# Editing a minibinder against a Mesorhizobium DUF2293 domain-containing protein

Target sequence: MTAPTGRRRAIAKALTALLPLAPYADMEKIRTDAGSVHMKTLPPTIAVWLATIAHIRHMHTDYEKLLAEGYDRDSARFFVIEQTNIMLTRWRATRLLDADDEEE

Starting binder: SEENRRQVAALVAEVRAEVLAEAQRRFGDELEPVRGAVEEEMEPALGQFARQIAGSNLRKKLRIGRLLARAFIQFAERLVEEHRAQ

The two are predicted to dock like this:
Amino acid sequence: MTAPTGRRRAIAKALTALLPLAPYADMEKIRTDAGSVHMKTLPPTIAVWLATIAHIRHMHTDYEKLLAEGYDRDSARFFVIEQTNIMLTRWRATRLLDADDEEE
Amino acid sequence: SEENRRQVAALVAEVRAEVLAEAQRRFGDELEPVRGAVEEEMEPALGQFARQIAGSNLRKKLRIGRLLARAFIQFAERLVEEHRAQ
């Protein structure tokens, strides 16, 4: 088992590389989620990506509002792709979300 | 390639037709007051769909097309329900 400080460091590196201009408060929430127990079997770069899009959806898009209006998860995720990518672009992210990501 | 462009154009047309045909079948005359809003919202998304799938394999094109169609059929349903409540 890799030492916790090694994984924590790799997550921090991956996060800084992915989101060079994200606000500190957003970065800290994403870092905490990416390092959580439910993600510990994922490679750090993948955990950071998944935590990033989950964070942006919940905090910076209409995702939760659409769910409350009765849209199913797949539809709500589809409708907020543009809003998610606006935020990723604002943070100078090195990757953008497309419709195929995590939506099998 | 020209085959890829034809395939993309065919899928775009199919998704547009599927959304409108399914919405018409489900809602009949209730679709009419909201048809324009469905079409207006769907066209930019179809443009993005075409761009997203231009370099993808057929399986990926079909998967994304199904997601788009499902989303806009559900959007049409929401608009009909909102109009009905008025």
């Amino acid at each position: 088992m890799t030492a916790p400080t090694g994984r924590r460091r790799a997550i921090a590196k991956a996060l800084t590389a992915l989101l060079p201009l994200a606000p500190y408060a957003d970065m800290e929430k994403i870092r905490t989620d990416a390092g959580s127990v439910h993600m510990k079997t994922l490679p750090p770069t993948i955990a950071v990506w998944l935590a990033t899009i989950a964070h942006i959806r919940h905090m910076h898009t209409d995702y939760e509002k659409l769910l409350a209006e009765g849209y199913d998860r797949d539809s709500a995720r589809f409708f907020v792709i543009e809003q998610t990518n606006i935020m990723l672009t604002r943070w100078r992210a090195t990757r953008l979300l497309d419709a195929d990501d995590e939506e099998e | 390639s020209e085959e890829n462009r034809r395939q993309v154009a065919a899928l775009v047309a199919e998704v547009r037709a599927e959304v409108l045909a399914e919405a018409q079948r489900r809602f009949g005359d209730e679709l009419e007051p909201v048809r324009g809003a469905v079409e207006e919202e769907m066209e930019p998304a179809l443009g993005q769909f075409a761009r997203q799938i231009a370099g993808s394999n057929l399986r990926k094109k079909l998967r994304i097309g199904r997601l788009l169609a499902r989303a806009f059929i559900q959007f049409a349903e929401r608009l009909v329900e909102e109009h009905r409540a008025q």

The target site combines aromatic Y71, F78 and F79 with acidic residues, including E69, D72, D74, D98 and D100. The starting binder meets it mainly through helix 3. All structures and binding outcomes here are computed rather than measured.

Each step edits the baseline, the best design so far. Edited residues belong to the binder, and their contact partners to the target. Paired edits share one outcome.

## Step 1: Q74L/R78Y

Problem: What happens with Q74L/R78Y in helix 3?

Solution: Computed binding goes down. Q74 hydrogen-bonds to S75 and the D72 backbone, R78 to the E69 backbone, and both touch Y71. The variant has no reliable placement, possibly because leucine cannot make glutamine's bonds.

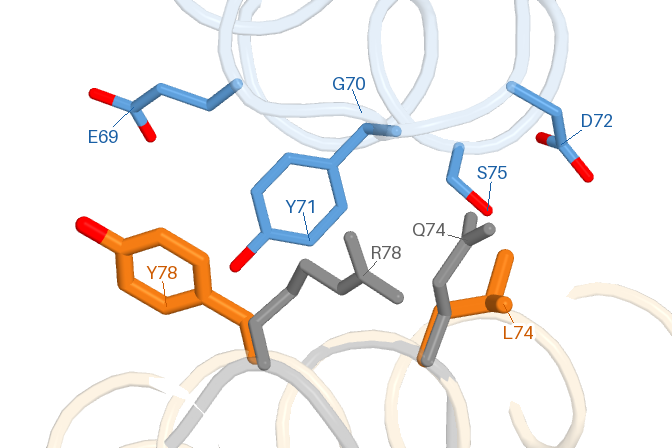
Q74L/R78Y overlaid on the baseline pose near target E69, Y71, D72 and S75, with old side chains gray, new ones orange and target residues blue. Throughout, dashed lines are the polar contacts of just the one model drawn; the text follows the consensus of the predictions, so the two can differ.

## Step 2: L67F/Q74A

Problem: How does L67F/Q74A in helix 3 fare?

Solution: It is predicted to be deleterious. L67 only grazes A99, while alanine removes Q74's hydrogen-bonding group. The binding geometry becomes uncertain, again hinting that this amide matters.

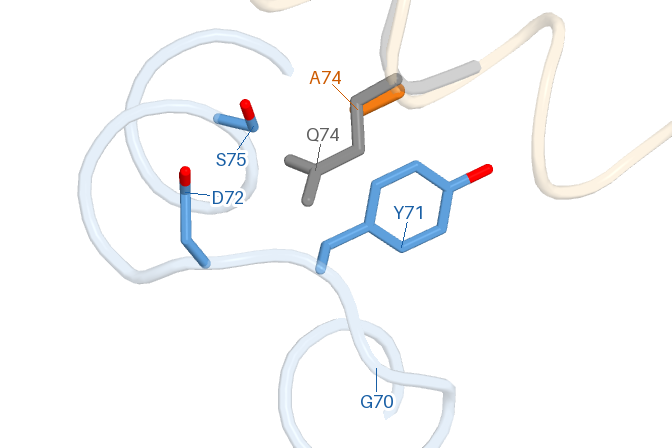
Q74A overlaid on the baseline pose near target Y71, D72 and S75.

## Step 3: I64N/L68V

Problem: What does I64N/L68V do in helix 3?

Solution: The modelled interaction gets weaker. I64 rests against A99 and L68 against F78. No dependable complex emerges, perhaps because polar asparagine and shorter valine cover these nonpolar partners poorly.

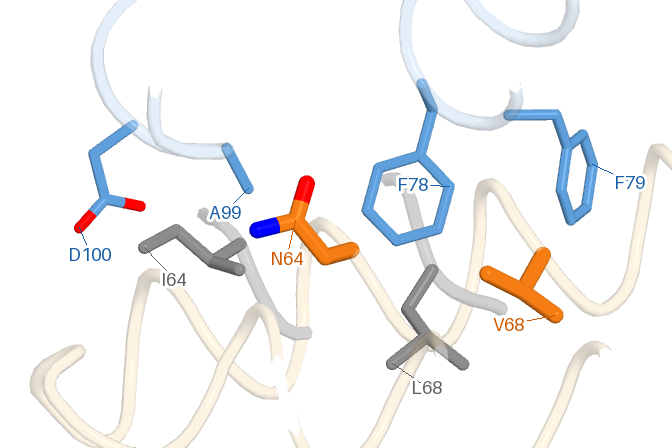
I64N/L68V near target F78, F79 and A99.

## Step 4: R63M/L67F

Problem: What follows from R63M/L67F in helix 3?

Solution: The pair is computed to be unfavorable. Methionine cannot keep R63's salt bridge to D100, and phenylalanine adds bulk near A99. Either could explain why the binder's position is unresolved.

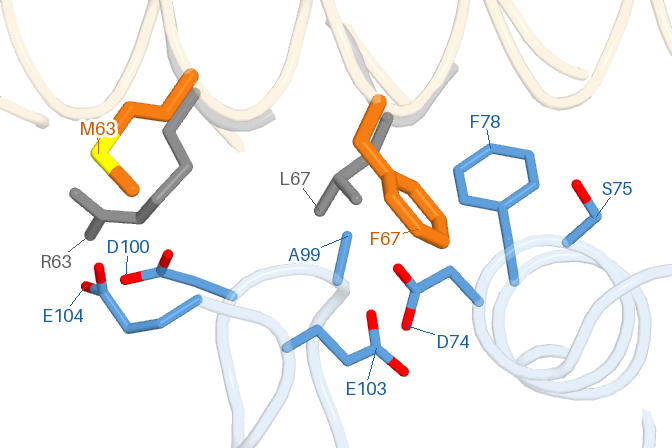
R63M/L67F overlaid on the baseline pose near target F78, A99 and D100.

## Step 5: K60I/L68S

Problem: How does K60I/L68S in helix 3 compare?

Solution: The variant is predicted to bind more weakly. K60 pairs with D98, and L68 touches F78. Losing both charge and nonpolar surface may be why no convincing arrangement appears.

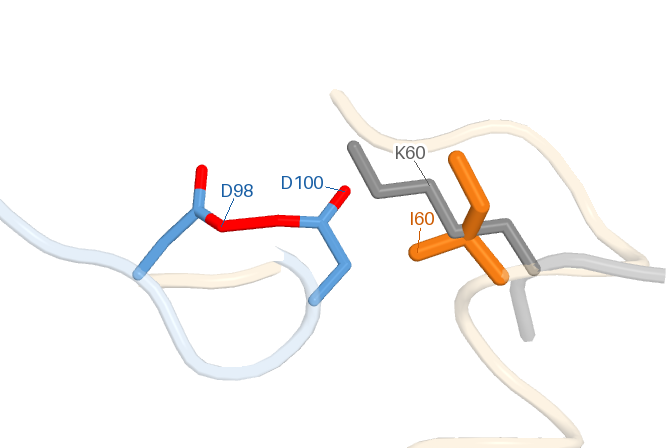
K60I near target D98 and D100.

## Step 6: S56K/L68M

Problem: What does S56K/L68M, spanning a loop and helix 3, do?

Solution: Computed binding goes up sharply, making this the baseline. S56 has no steady partner, whereas K56 forms salt bridges with D98 and D100, plausibly suiting that acidic loop. M68 keeps leucine's F78 contact. Binder Q74 gains a hydrogen bond to D72, while K60 loses its D98 bridge and R78 its E69 backbone bond.

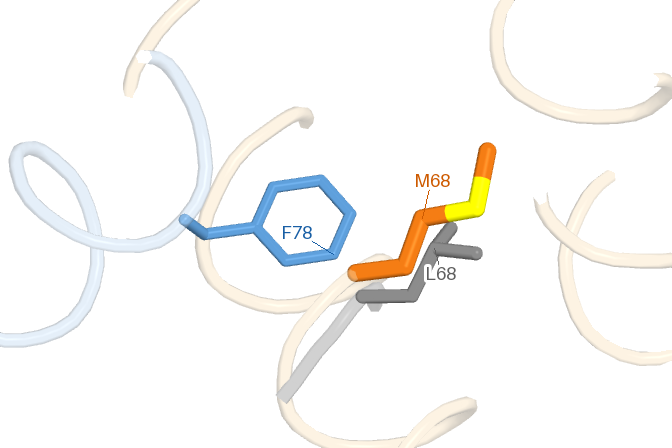
L68M beside target F78.

## Step 7: R63H/R78Y

Problem: Which way does R63H/R78Y move binding?

Solution: The modelled interaction gets much weaker. R63 bonds to the D100 backbone, and R78 lies against Y71. The variant cannot be placed reliably; shedding two positive charges may hurt at this acidic site.

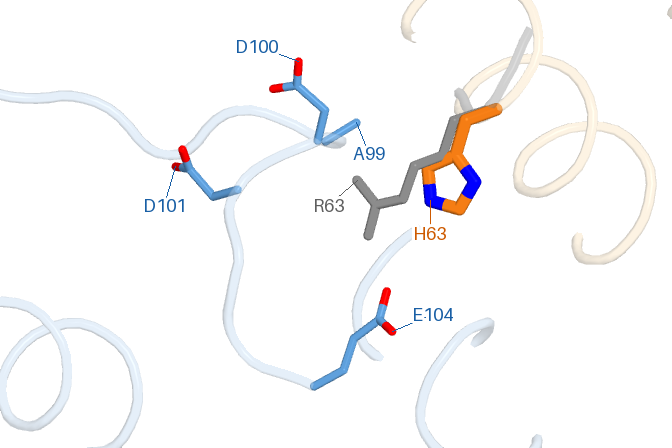
R63H overlaid on the baseline pose near target A99 and D100.

## Step 8: Q48Y/A71Y

Problem: What happens with Q48Y/A71Y, in helices 2 and 3?

Solution: It is predicted to be strongly deleterious. Q48 hydrogen-bonds to E82, and A71 nestles against S75, F78 and F79. The new contacts are uncertain, but tyrosine probably overfills alanine's space.

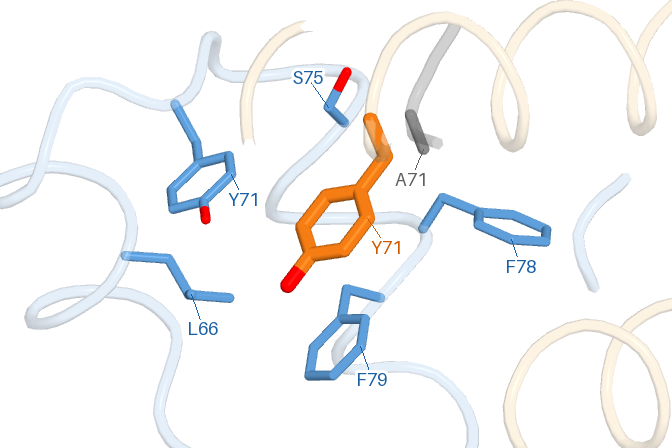
A71Y near target Y71, S75, F78 and F79.

## Step 9: R70N/R78F

Problem: How does R70N/R78F in helix 3 fare?

Solution: Computed binding drops steeply. R70 forms salt bridges with D72 and D74, and R78 touches Y71. Uncharged asparagine cannot replace those bridges, which may explain the lack of a trustworthy complex.

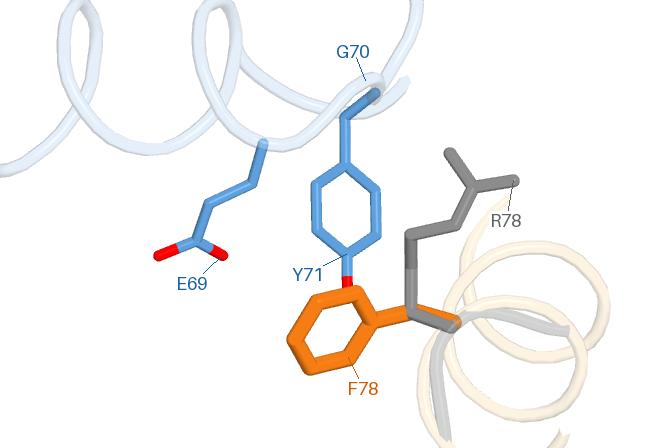
R78F overlaid on the baseline pose near target E69, G70 and Y71.

## Step 10: M68E/F75Y

Problem: What does M68E/F75Y do in helix 3?

Solution: It is computed to be highly unfavorable. M68 touches F78, and F75 touches Y71. The variant's placement is unclear; glutamate likely fits poorly against an aromatic ring on an acidic surface.

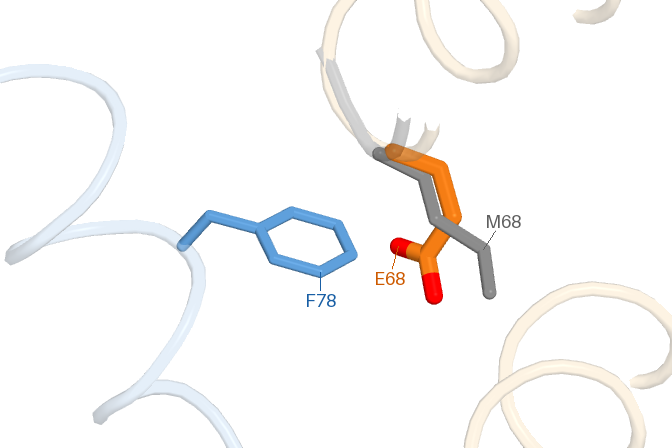
M68E overlaid on the baseline pose beside target F78.

## Step 11: M68A/F75M

Problem: What does M68A/F75M do at the same positions?

Solution: The variant is predicted to bind far more tightly and becomes the baseline. A68 still touches F78, while flexible M75 reaches F79 as well as Y71. Binder Q48 gains a bond to the F78 backbone and packing against E82, R51 gains an E82 salt bridge, and A71 leaves F78. Slimmer side chains may let helix 2 settle closer.

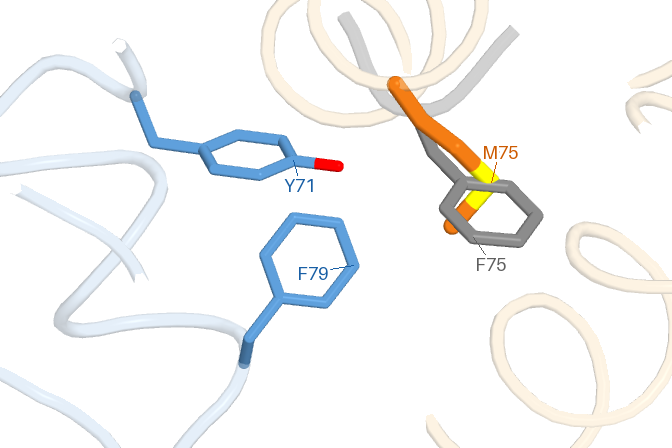
F75M near target Y71 and F79.

## Step 12: Q48F/Q52W

Problem: What follows from Q48F/Q52W in helix 2?

Solution: Computed binding falls sharply. F48 keeps E82 contact but loses F78, backbone bond included. Q52 touches I81 and A99; W52 meets F78 and I81 and hydrogen-bonds to E82. Binder R70 loses its D72 bridge, suggesting that the rings shift the interface.

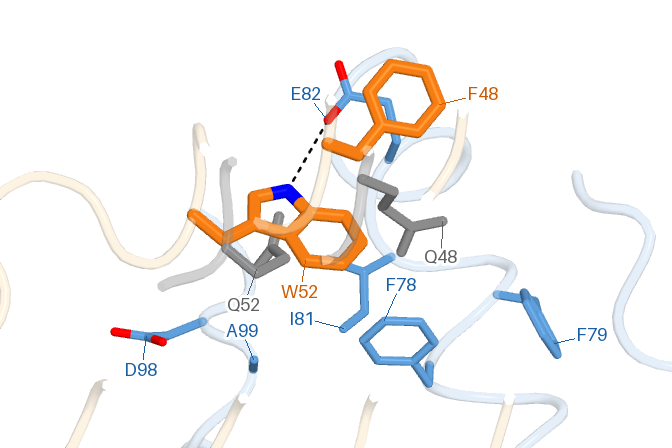
Q48F/Q52W near target F78, I81, E82 and A99.

## Step 13: Q48L/F72M

Problem: How does Q48L/F72M, in helices 2 and 3, compare?

Solution: It is predicted to be neutral, so the baseline stays. L48 trades the backbone bond for packing across F78, F79 and E82, while M72 loses phenylalanine's contacts with F78 and F79. Gains and losses may cancel.

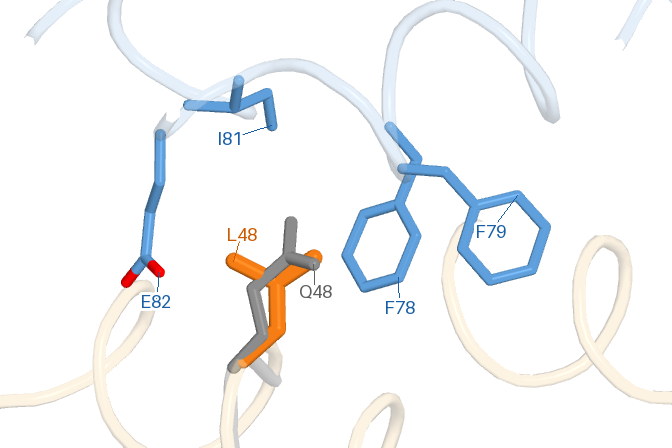
Q48L near target F78, F79 and E82.

## Step 14: Q48M/F49Y

Problem: What happens with Q48M/F49Y in helix 2?

Solution: Computed binding is essentially unchanged, and neither edit is kept. M48 lies against F78, F79 and E82, perhaps offsetting the lost hydrogen bond. Either ring at position 49 merely brushes F78.

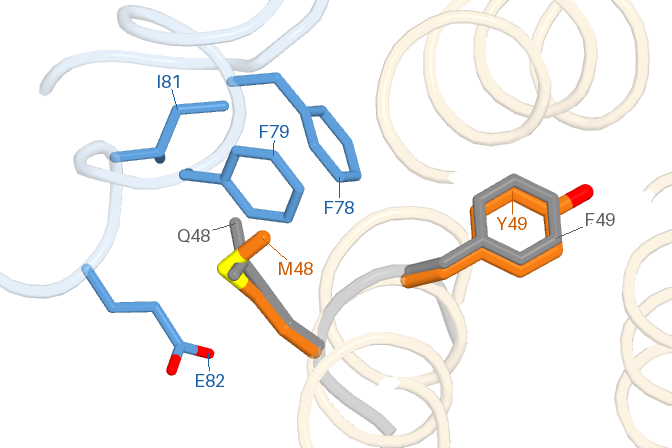
Q48M/F49Y near target F78, F79 and E82.

## Step 15: Q48M/Q52W

Problem: How does Q48M/Q52W fare?

Solution: The modelled interaction gets far weaker. M48 retains only E82, while W52 adds F78 to that position's I81 and A99 contacts. Since Q48M is tolerated in step 14, tryptophan is the likelier cause, possibly displacing residue 48 from F78.

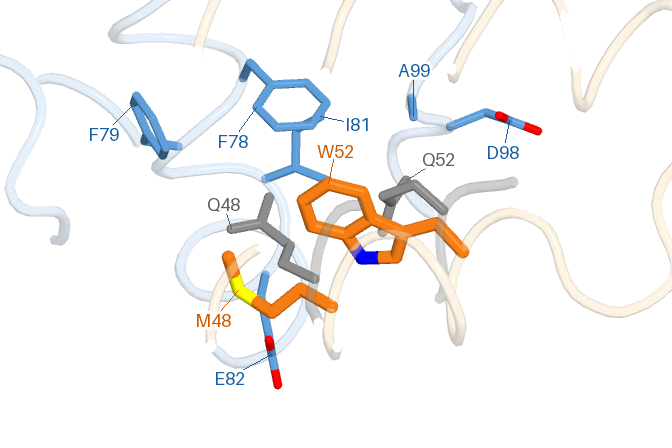
Q48M/Q52W near target F78, I81, E82 and A99.

## Step 16: Q48I/Q74E

Problem: Which way does Q48I/Q74E move binding?

Solution: The variant is predicted to bind much more weakly. I48 keeps its packing but loses the F78 backbone bond. E74 still bonds to S75 but loses its hydrogen bonds to D72, whose nearby negative charge probably repels it.

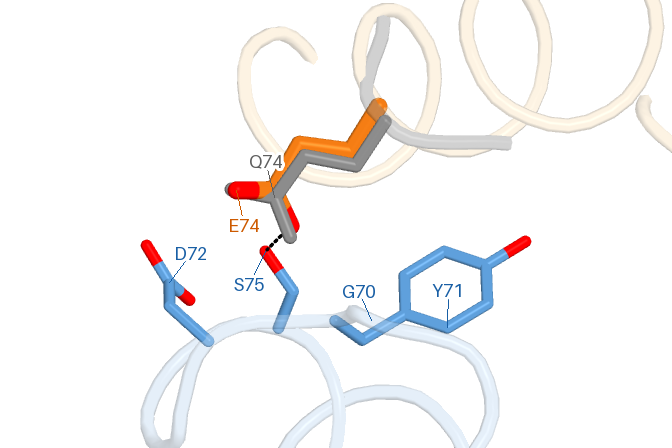
Q74E near target Y71, D72 and S75.

## Step 17: R70E/R78M

Problem: What follows from R70E/R78M?

Solution: The pair is computed to be very unfavorable. R70 pairs with D72 and D74, while R78 now bridges to E69 and hydrogen-bonds to Y71. No credible binding mode remains, plausibly because attraction gives way to repulsion.

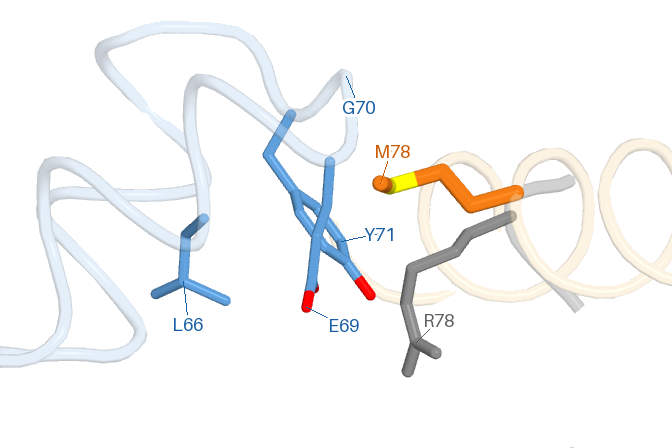
R78M overlaid on the baseline pose near target E69 and Y71.

## Step 18: A45S/Q48R

Problem: What does A45S/Q48R do in helix 2?

Solution: Computed binding goes down. Position 45 only skims F79 either way. R48 gains an E82 salt bridge but leaves F78, and binder M75 and Q74 lose packing against F79 and D72, respectively. The bridge apparently cannot compensate.

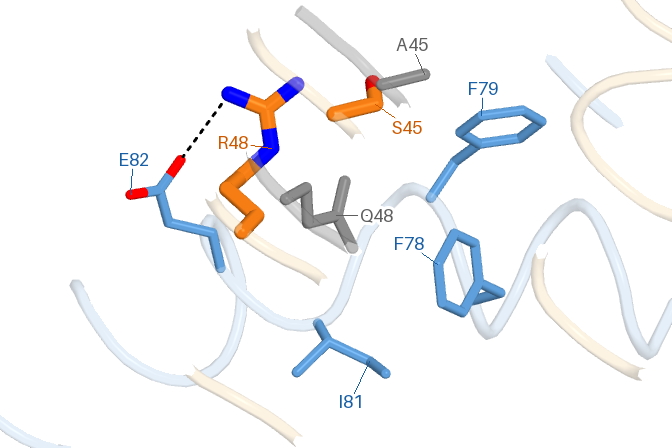
A45S/Q48R near target F78, F79 and E82.

## Step 19: Q48E/F72M

Problem: How does Q48E/F72M compare?

Solution: It is predicted to be deleterious. E48 touches F78 and I81 but loses the backbone bond and sits near E82. M72 only grazes F79, which binder M75 no longer reaches. Step 13 differs only by leucine at 48, implicating glutamate, probably through charge repulsion.

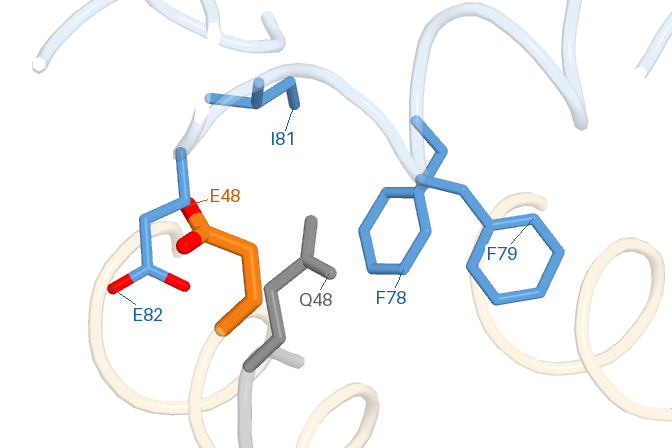
Q48E near target F78, I81 and E82.

## The final design

The best design comes from step 11, carries S56K/L68A/F75M relative to the start, and is predicted to bind far more tightly, with a confidently modelled interface.

Final binder: SEENRRQVAALVAEVRAEVLAEAQRRFGDELEPVRGAVEEEMEPALGQFARQIAGKNLRKKLRIGRLAARAFIQMAERLVEEHRAQ

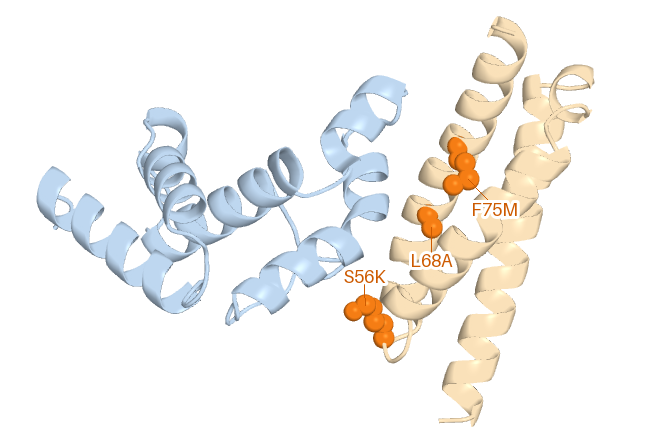
The final complex, with target pale blue, binder pale orange and the S56K/L68A/F75M side chains as orange spheres.

## What this target wants

The predictions favor a compact nonpolar center: binder A68, A71, F72 and M75 against target Y71, F78 and F79, with binder I64 covering A99. Around it they favor positive charges, with binder R51 facing E82, K56 facing D98, K60 facing D100, R70 facing D72 and D74, and R78 facing E69.

Glutamine suits binder position 74, where it bonds to target D72 and S75. Position 48 appears to accept glutamine, leucine or methionine when it stays against target F78.

The predictions disfavor glutamate at 48. With less certainty, because the edits come paired, they also argue against acids at 68, 70 and 74, large rings at 52 and 71, arginine at 48, and removing the arginines at 70 and 78.